# Side-chain replacements in a minibinder against a PemK-like protein

The target is a PemK-like protein from *Bifidobacterium bifidum*.

Target sequence: MAAIVIQADDDGGVAVKLTSNPTWHGAGDVQLPEYEHAGLTHLTTARCAQLVRFRRSDLQGFAGRLSRNDAIRVANAVGEVKPEEQVWL

Starting binder sequence: GLLVSIRKDKDKNGREYIKINVIDTKTMRKIKEIRVYIKNGRIDEETKRRAARKITKDEKEINRIVRAIRAALKSGFSFFPPSFSKSHLQ

Predicted complex (target, then binder):
Amino acid sequence: MAAIVIQADDDGGVAVKLTSNPTWHGAGDVQLPEYEHAGLTHLTTARCAQLVRFRRSDLQGFAGRLSRNDAIRVANAVGEVKPEEQVWL
Amino acid sequence: GLLVSIRKDKDKNGREYIKINVIDTKTMRKIKEIRVYIKNGRIDEETKRRAARKITKDEKEINRIVRAIRAALKSGFSFFPPSFSKSHLQ
């Protein structure tokens, strides 16, 4: 599963799910126009209300970093998600 | 840890302020929202430091947040920490 890591420590961290499916515009969804900076091959959406808690053993590799503008988009979207909109996967 | 999102915004009366959203990354919940009003295009340094002290007591983090507030004044957006990685999770 492709994800944007929000924070990680020695034990694990929290990430938000990525999707390339363009048919849903749910709460916390933000498109990443500069997706190629992160090594993505398609226009991708960060689903900032769909949260993943992971352990370090769940990481299967680093694949890139978001551009500054896409990181700002994610940070702002995360900040605007309401508690009732959050889903832990 | 903390994710700090900082942007320029306006209140209902059209007054500009810096909006600081503080998210606890263990819960992914917003734990604090701080408004710092902009006067004559500026915010004095002590006001920036007081805002940062509401977020953290770590002097290194305070300095980083003050720099992020300056960046948001200049370009409209900033955040701390400064980047996110893309990874693959099993």
């Amino acid at each position: 599963m492709a994800a944007i890591v929000i924070q990680a420590d020695d034990d694990g961290g929290v990430a938000v799910k990525l999707t390339s499916n363009p048919t849903w515009h749910g709460a916390g969804d933000v498109q990443l126009p500069e997706y190629e900076h992160a090594g993505l091959t398609h226009l991708t959406t960060a689903r900032c209300a769909q949260l993943v808690r992971f352990r370090r053993s769940d990481l299967q590799g680093f694949a890139g970093r978001l551009s500054r503008n896409d990181a700002i988009r994610v940070a702002n979207a995360v900040g605007e998600v309401k508690p009732e909109e959050q889903v832990w996967l | 840890g903390l994710l700090v999102s900082i942007r320029k915004d306006k209140d209902k009366n059209g007054r500009e302020y810096i909006k600081i959203n503080v998210i606890d990354t263990k819960t992914m919940r917003k734990i604090k929202e701080i408004r710092v009003y902009i006067k004559n295009g500026r915010i004095d340094e002590e006001t920036k430091r007081r805002a940062a002290r509401k977020i953290t007591k770590d002097e290194k983090e305070i300095n980083r947040i003050v720099r992020a507030i300056r960046a948001a004044l200049k370009s409209g957006f900033s955040f701390f920490p400064p980047s996110f990685s893309k990874s693959h999770l099993q």

All structures and effects described here come from computational prediction, and none has been measured.

## Trial 1: K86R

Binder Lys86, in the last strand, contacts target Ile4, Ala38, Leu40 and Ala63 and pairs through its backbone with Ala63 and Gly64. With K86R, predicted affinity matches that of the parent, the best design so far, which is retained. Arginine keeps these contacts, reaches target Leu18 and hydrogen-bonds to the backbone of Ala38, Gly39 and Ala63. The added bonds may only offset the cost of confining a long, charged side chain among nonpolar residues.

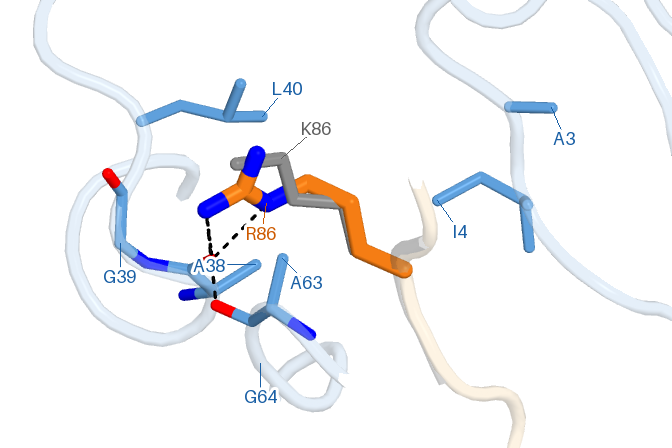
K86R near target Ala38, Gly39, Leu40 and Ala63, with the old side chain gray, the new one orange and target residues blue. Dashes in these pictures mark polar contacts in a single prediction; the text counts only contacts that most of the models share.

## Trial 2: L2A/L3I/T27S

In the binder's first strand, Leu2 has no stable target contact and Leu3 rests against target Val78; loop residue Thr27 grazes target Gln86 and Trp88. Given L2A/L3I/T27S, the variant is expected to fall far short of the parent and is discarded. No reliable complex is modelled. The small contacts involved do not explain so large a loss, although disturbed packing within the binder might.

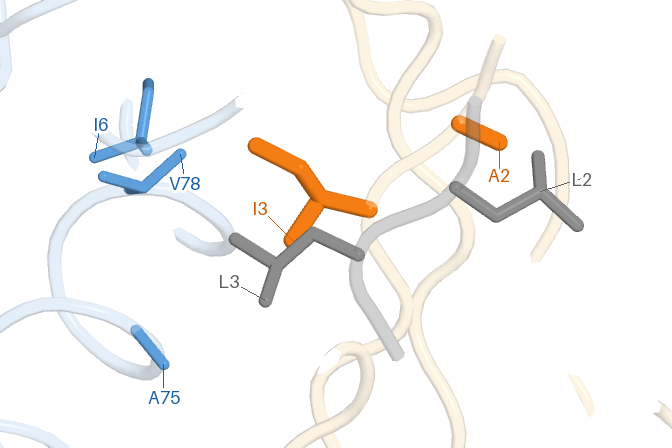
L3I and L2A near target Ile6, Ala75 and Val78.

## Trial 3: F79L

Binder Phe79, in the fourth strand, covers Ala71, Ile72 and Ala75 on a target helix. When F79L is introduced, predicted binding holds steady, and the parent stays. Leucine covers the same residues, suggesting that this patch needs a nonpolar partner but not necessarily a ring.

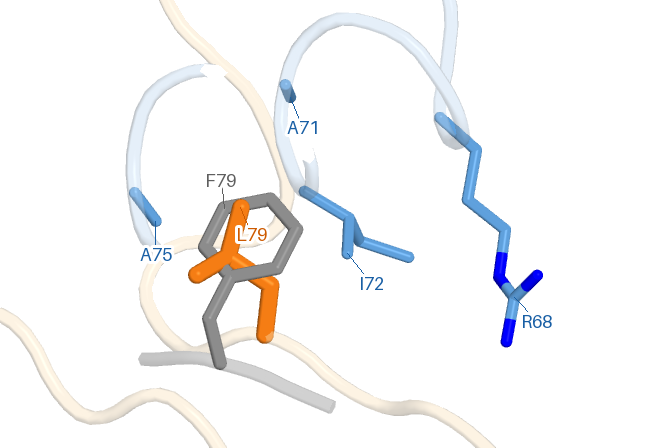
F79L beside target Arg68, Ala71, Ile72 and Ala75.

## Trial 4: R7E/S83D

Binder Arg7, in the first strand, forms a salt bridge with target Glu80, while loop residue Ser83 hydrogen-bonds to target Arg65. The complex bearing R7E/S83D is predicted to be far looser than the parent's, and the pair is dropped. The binder's placement becomes uncertain. Repulsion between Glu7 and target Glu80 is a plausible cause, but its effect cannot be separated from that of Asp83.

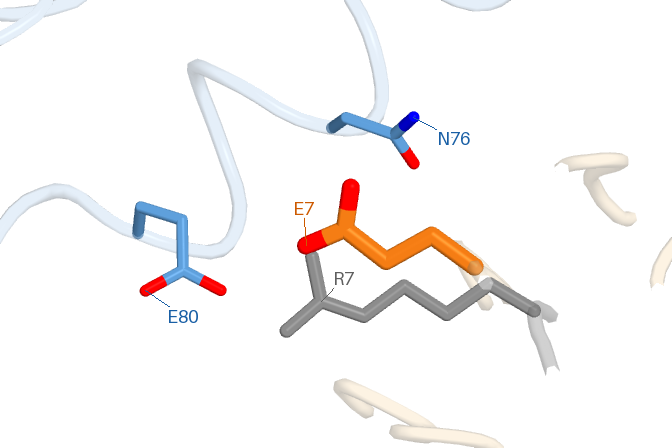
R7E near target Asn76 and Glu80.

## Trial 5: K86Q

Binder Lys86 lies among target Ile4, Ala38, Leu40 and Ala63. Predicted affinity increases with K86Q, and this variant becomes the parent. Glutamine preserves the strand pairing and hydrogen-bonds to the backbone of target Ala38. Arginine made that bond too without a gain, so the advantage probably lies in making it with a shorter, uncharged side chain that is easier to bury.

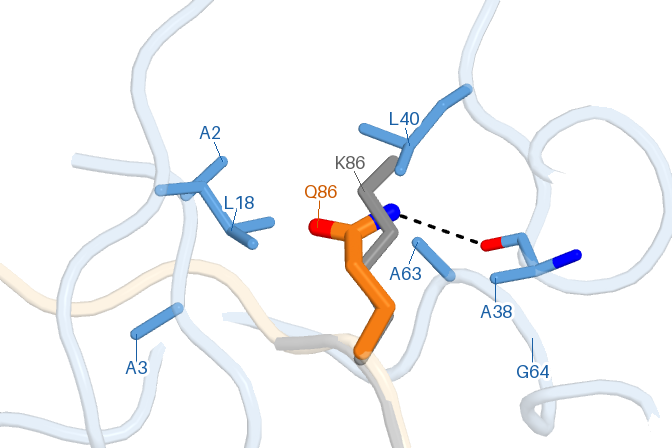
K86Q among target Leu18, Ala38, Leu40, Ala63 and Gly64.

## Trial 6: F84Y

Binder Phe84, in the last strand, occupies a hydrophobic pocket formed by target Ile4, Ile6, Leu66, Ala71, Val74 and Ala75. Given F84Y, the variant is expected to bind less well than the parent and is set aside. Tyrosine touches the same residues, but its hydroxyl gains no hydrogen bond. An unpaired polar group and extra bulk in this pocket likely account for the decline.

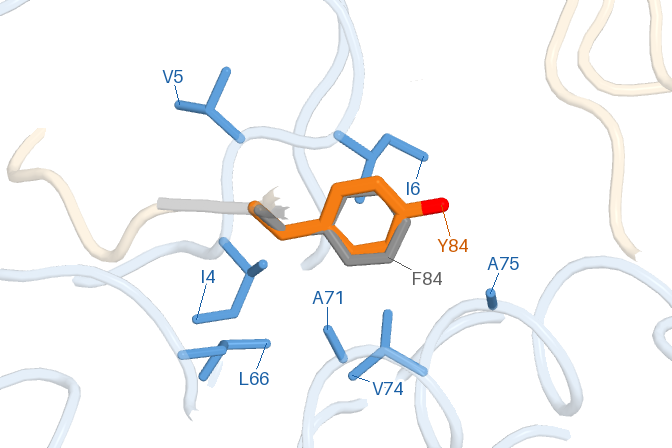
F84Y among target Ile4, Ile6, Leu66, Ala71, Val74 and Ala75.

## Trial 7: R7Y/I23Q/F84Y

Binder Arg7 bonds to target Asn76 and Glu80, Ile23 in the second strand touches target Gly79, and Phe84 fills the hydrophobic pocket. When R7Y/I23Q/F84Y is introduced, predicted binding declines sharply, so the parent is kept. The modelling yields no dependable arrangement. Because F84Y alone costs less, the other replacements probably add to the damage, perhaps by removing the salt bridge.

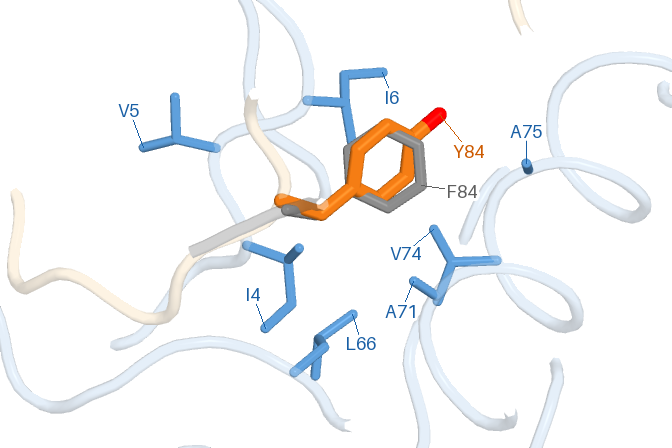
F84Y with target Ile4, Ile6, Leu66 and Val74.

## Trial 8: R29W/S87F

Binder Arg29, in the third strand, lies against target Pro83, and Ser87, in the last strand, pairs with target Ala3 through its backbone. The complex bearing R29W/S87F is predicted to be looser than the parent's, and the pair is not adopted. Trp29 keeps the Pro83 contact and hydrogen-bonds to target Gln86, while Phe87 reaches target Val5, Leu59, Gly61 and Phe62. These added contacts do not explain the loss, and this trial cannot assign it to either replacement.

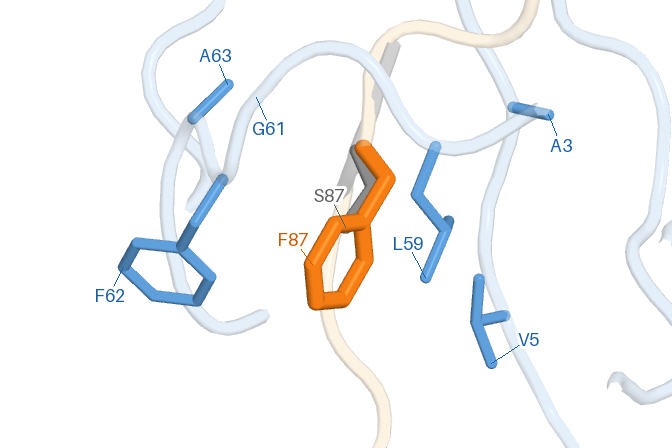
S87F near target Ala3, Val5, Leu59, Gly61 and Phe62.

## Trial 9: F84L

The ring of binder Phe84 spans the pocket from target Ile4 and Ile6 to Leu66, Ala71, Val74 and Ala75. F84L increases predicted affinity and is carried forward. Leucine keeps the backbone pairing with target Leu66 but touches a narrower set of residues: Ile4, Ala71 and Val74. A smaller, flexible hydrophobe may fit with less strain, which would agree with the poorer result for tyrosine.

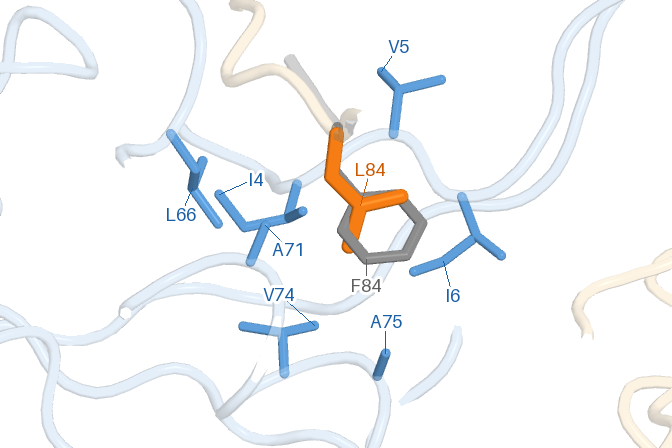
F84L among target Ile4, Ile6, Leu66, Ala71 and Val74.

## Trial 10: S5Y/K26A/Q90I

Binder Ser5, in the first strand, lightly touches target Ala75 and Asn76, and loop residue Lys26 has a backbone hydrogen bond with target Arg53. The binder's terminal Gln90 pairs with target Asp58 and leans against Gln60. Given S5Y/K26A/Q90I, the variant is expected to bind far more weakly than the parent and is discarded. Its position on the target is unresolved. Tyr5 may crowd the target helix, or Ile90 may suit its polar neighbors poorly, but neither is tested alone.

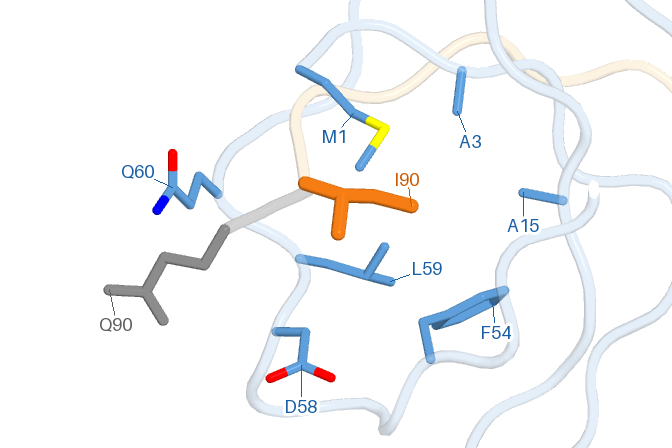
Q90I near target Asp58, Leu59 and Gln60.

## Trial 11: A71S/L84F/Q86K

Binder Ala71, in the second helix, makes no lasting target contact; Leu84 sits in the hydrophobic pocket, and Gln86 bonds to the backbone of target Ala38. When A71S/L84F/Q86K is introduced, predicted binding falls steeply, and the parent stands. Ser71 hydrogen-bonds to target Arg68, Phe84 regains its broad contacts, and Lys86 lacks the Ala38 bond. Undoing two earlier gains is the likeliest cause, leaving the serine's own effect unknown.

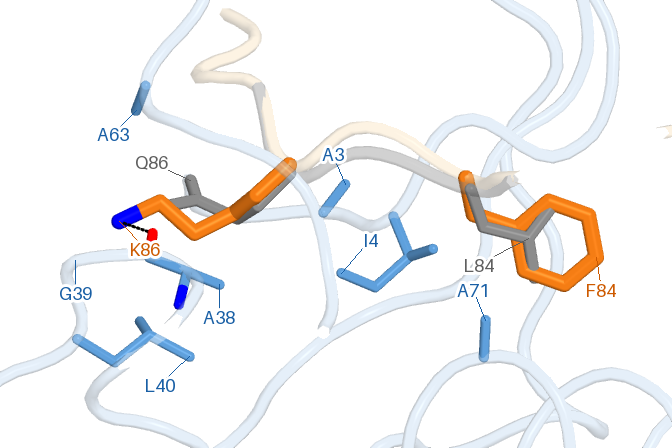
Q86K and L84F near target Ile4, Ala38, Leu40, Ala63 and Ala71.

## Trial 12: R29W

Binder Arg29 rests against Pro83, near the target's C-terminus. The complex bearing R29W alone is predicted to be much looser than the parent's, and the replacement is rejected. No trustworthy binding mode emerges. Tryptophan was accommodated in trial 8, so a simple clash is doubtful, but this result makes it the likelier source of that trial's loss. This site may prefer a flexible, charged side chain.

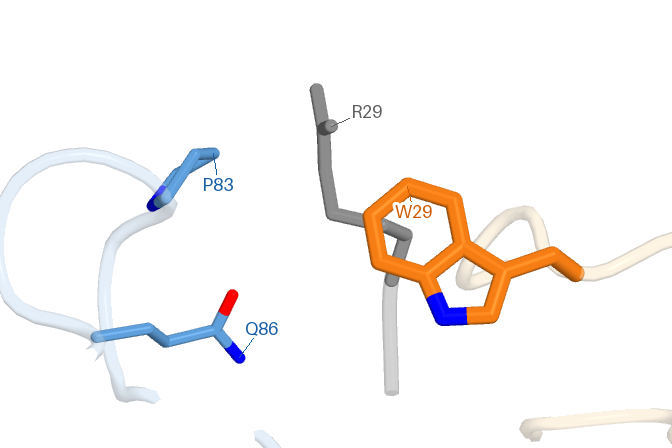
R29W near target Pro83 and Gln86, with the variant laid onto the parent's pose.

## Trial 13: L89V

Binder Leu89, at the end of the last strand, pairs with target Met1 and nestles against Met1, Ala3, Phe54 and Leu59. Predicted affinity decreases with L89V, which is not retained. Valine keeps the backbone bond, but its side chain reaches only target Phe54. It appears too short to fill this hydrophobic site.

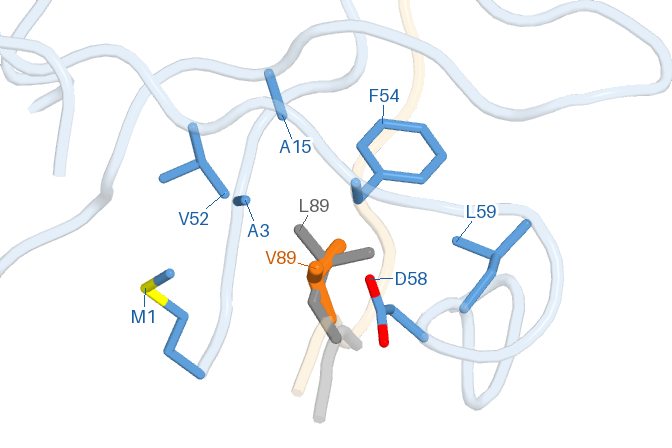
L89V among target Met1, Ala3, Phe54 and Leu59.

## Trial 14: S5I/R7K/S87F

Binder Ser5 skims target Ala75 and Asn76, Arg7 bonds to target Asn76 and Glu80, and Ser87 pairs with the backbone of target Ala3. Given S5I/R7K/S87F, the variant is expected to surpass the parent and replaces it. Ile5 remains peripheral, Lys7 preserves both polar interactions, and Phe87 covers target Val5, Leu59, Gly61 and Phe62. Binder Lys19 and Asn21 lose their bonds to target Glu80. The new hydrophobic contact is a plausible source of the gain, although S87F is never tested alone.

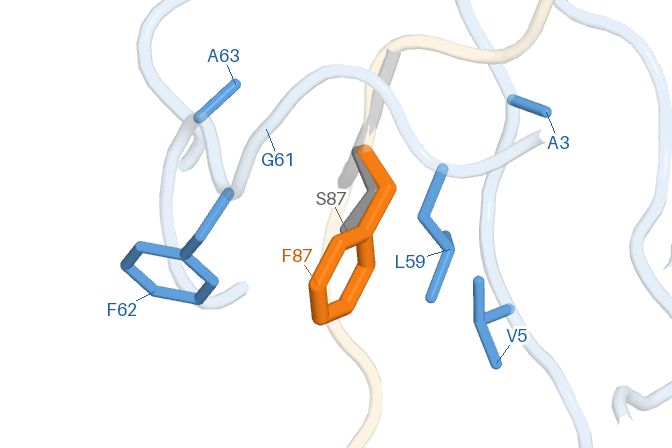
S87F against target Val5, Leu59, Gly61 and Phe62.

## Trial 15: F77Y

Binder Phe77, in the fourth strand, lies on Ile72, Ala75 and Asn76 of the target helix. When F77Y is introduced, predicted binding declines, and phenylalanine is kept. Tyr77 hydrogen-bonds to the backbone of target Asn76 and, through its own backbone, to Arg68, but loses the Ala75 contact. Accommodating the hydroxyl may shift the ring and cost more than the new bonds return.

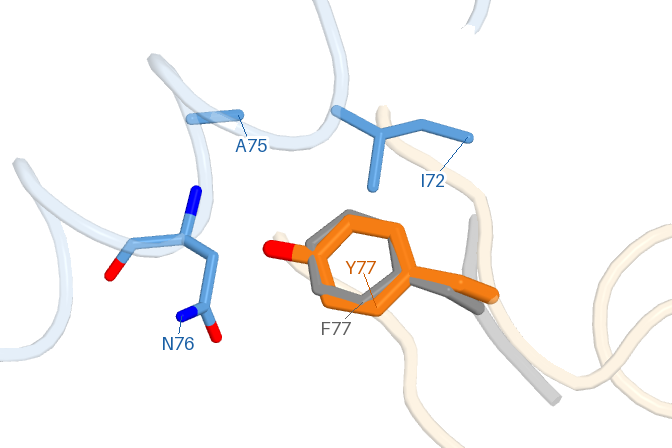
F77Y beside target Ile72, Ala75 and Asn76.

## Trial 16: I62V/A71S

Binder Ile62 and Ala71 both lie in the second helix, without persistent target contacts. The complex bearing I62V/A71S is predicted to be tighter than the parent's, and both replacements are carried forward. Val62 remains off the interface, and Ser71 only brushes target Arg68. The contacts do not explain the gain, which may arise within the binder's fold.

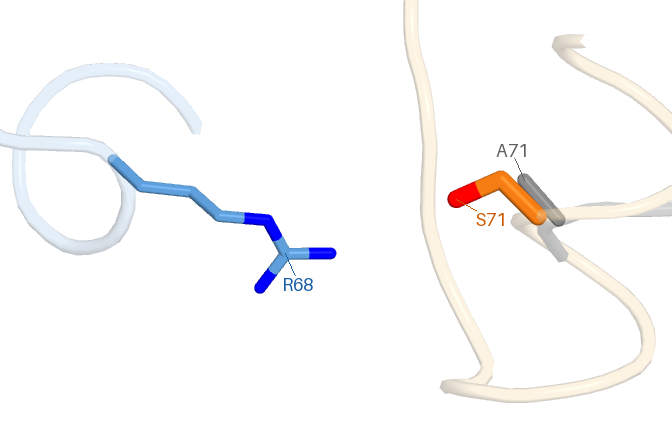
A71S near target Arg68.

## Trial 17: L84K

In the current parent, binder Leu84 contacts target Ile4, Ile6, Ala71 and Val74 and pairs with Leu66. L84K greatly decreases predicted affinity and is discarded. Lysine loses the pocket contacts and the pairing, leaving a backbone hydrogen bond with target Arg65. The cost of burying a charge probably keeps it out of the pocket and displaces this part of the strand.

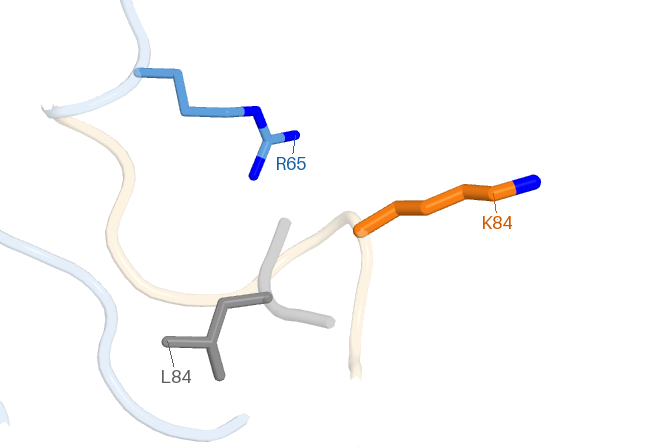
L84K near target Arg65, with the parent binder laid onto the new pose.

## Trial 18: K7Y

Binder Lys7 hydrogen-bonds to target Asn76 and forms a salt bridge with Glu80. Given K7Y, the variant is expected to fall well below the parent and is not kept. It cannot be placed reliably on the target. Every variant lacking arginine or lysine here fares very poorly, and this single replacement supports the inference that a positive charge is needed opposite target Glu80.

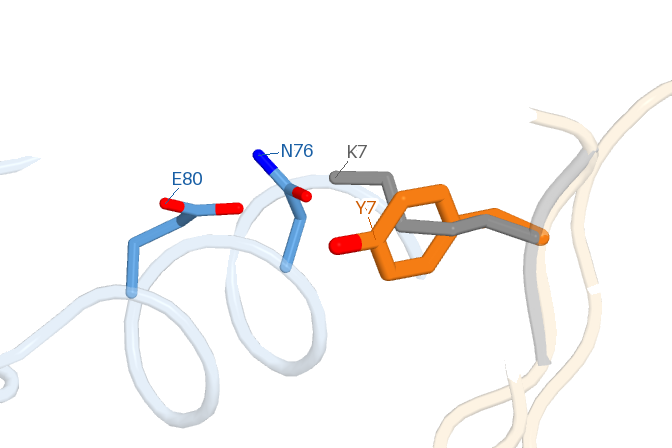
K7Y near target Asn76 and Glu80, with the variant laid onto the parent's pose.

## Trial 19: F79Y/L84Y/S85G

Binder Phe79 covers target Ala71, Ile72 and Ala75, Leu84 occupies the pocket, and Ser85 pairs with target Val5 while touching Phe62. When F79Y/L84Y/S85G is introduced, predicted binding drops markedly, and the parent remains. Tyr79 keeps the same contacts, Tyr84 reaches target Leu66 and Ala75 but loses Ile4, and Gly85 loses Phe62. Tyrosine at position 84 was already unfavorable, and glycine may loosen the strand, but their shares of the loss are unknown.

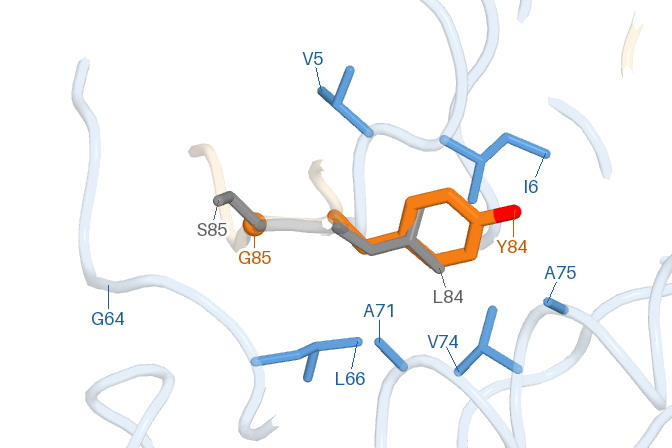
L84Y and S85G near target Val5, Ile6, Leu66, Ala71 and Val74.

## The final design and what the predictions favor

The best design is the variant from trial 16, carrying S5I/R7K/I62V/A71S/F84L/K86Q/S87F. Its interface is modelled with confidence, and it is predicted to bind far better than the starting design.

Final binder sequence: GLLVIIKKDKDKNGREYIKINVIDTKTMRKIKEIRVYIKNGRIDEETKRRAARKITKDEKEVNRIVRAIRSALKSGFSFFPPSLSQFHLQ

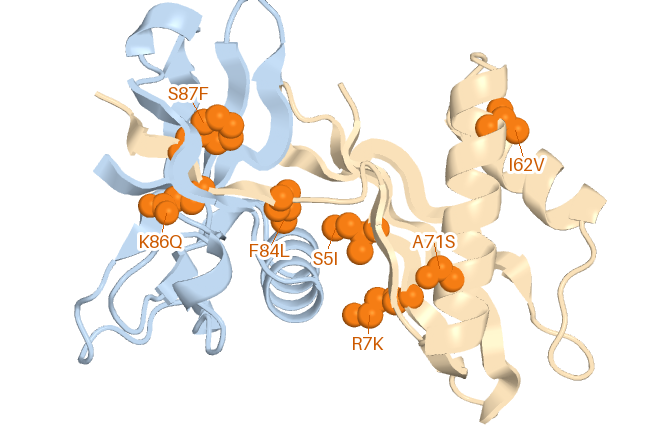
The whole final complex, with the target pale blue, the binder pale orange and side chains that differ from the start as orange spheres.

The predictions favor a binder whose residues 84 to 90 pair with the target's strands on both sides, along Met1 to Val5 and Asp58 to Leu66. Within this binder segment, they prefer leucine at 84 for the hydrophobic pocket, uncharged glutamine at 86 to bond with target Ala38, and leucine at 89 to reach target Ala3 and Leu59. Phenylalanine at 87 covers target Val5, Leu59 and Phe62, though its benefit is seen only in combination.

Elsewhere on the binder, the predictions favor lysine or arginine at 7 opposite target Glu80, arginine over tryptophan at 29, and nonpolar cover for the target helix: phenylalanine at 77 and either phenylalanine or leucine at 79. Binder Met28 contacts target Ile6, Val14, Leu51 and Trp88 in both the starting and final designs but is never varied.

The changes predicted to weaken binding include removing the positive charge at binder position 7, placing a charge or an aromatic ring at 84, adding a hydroxyl at 77 and shortening the side chain at 89. At this target, additional contacts alone do not ensure a tighter predicted complex.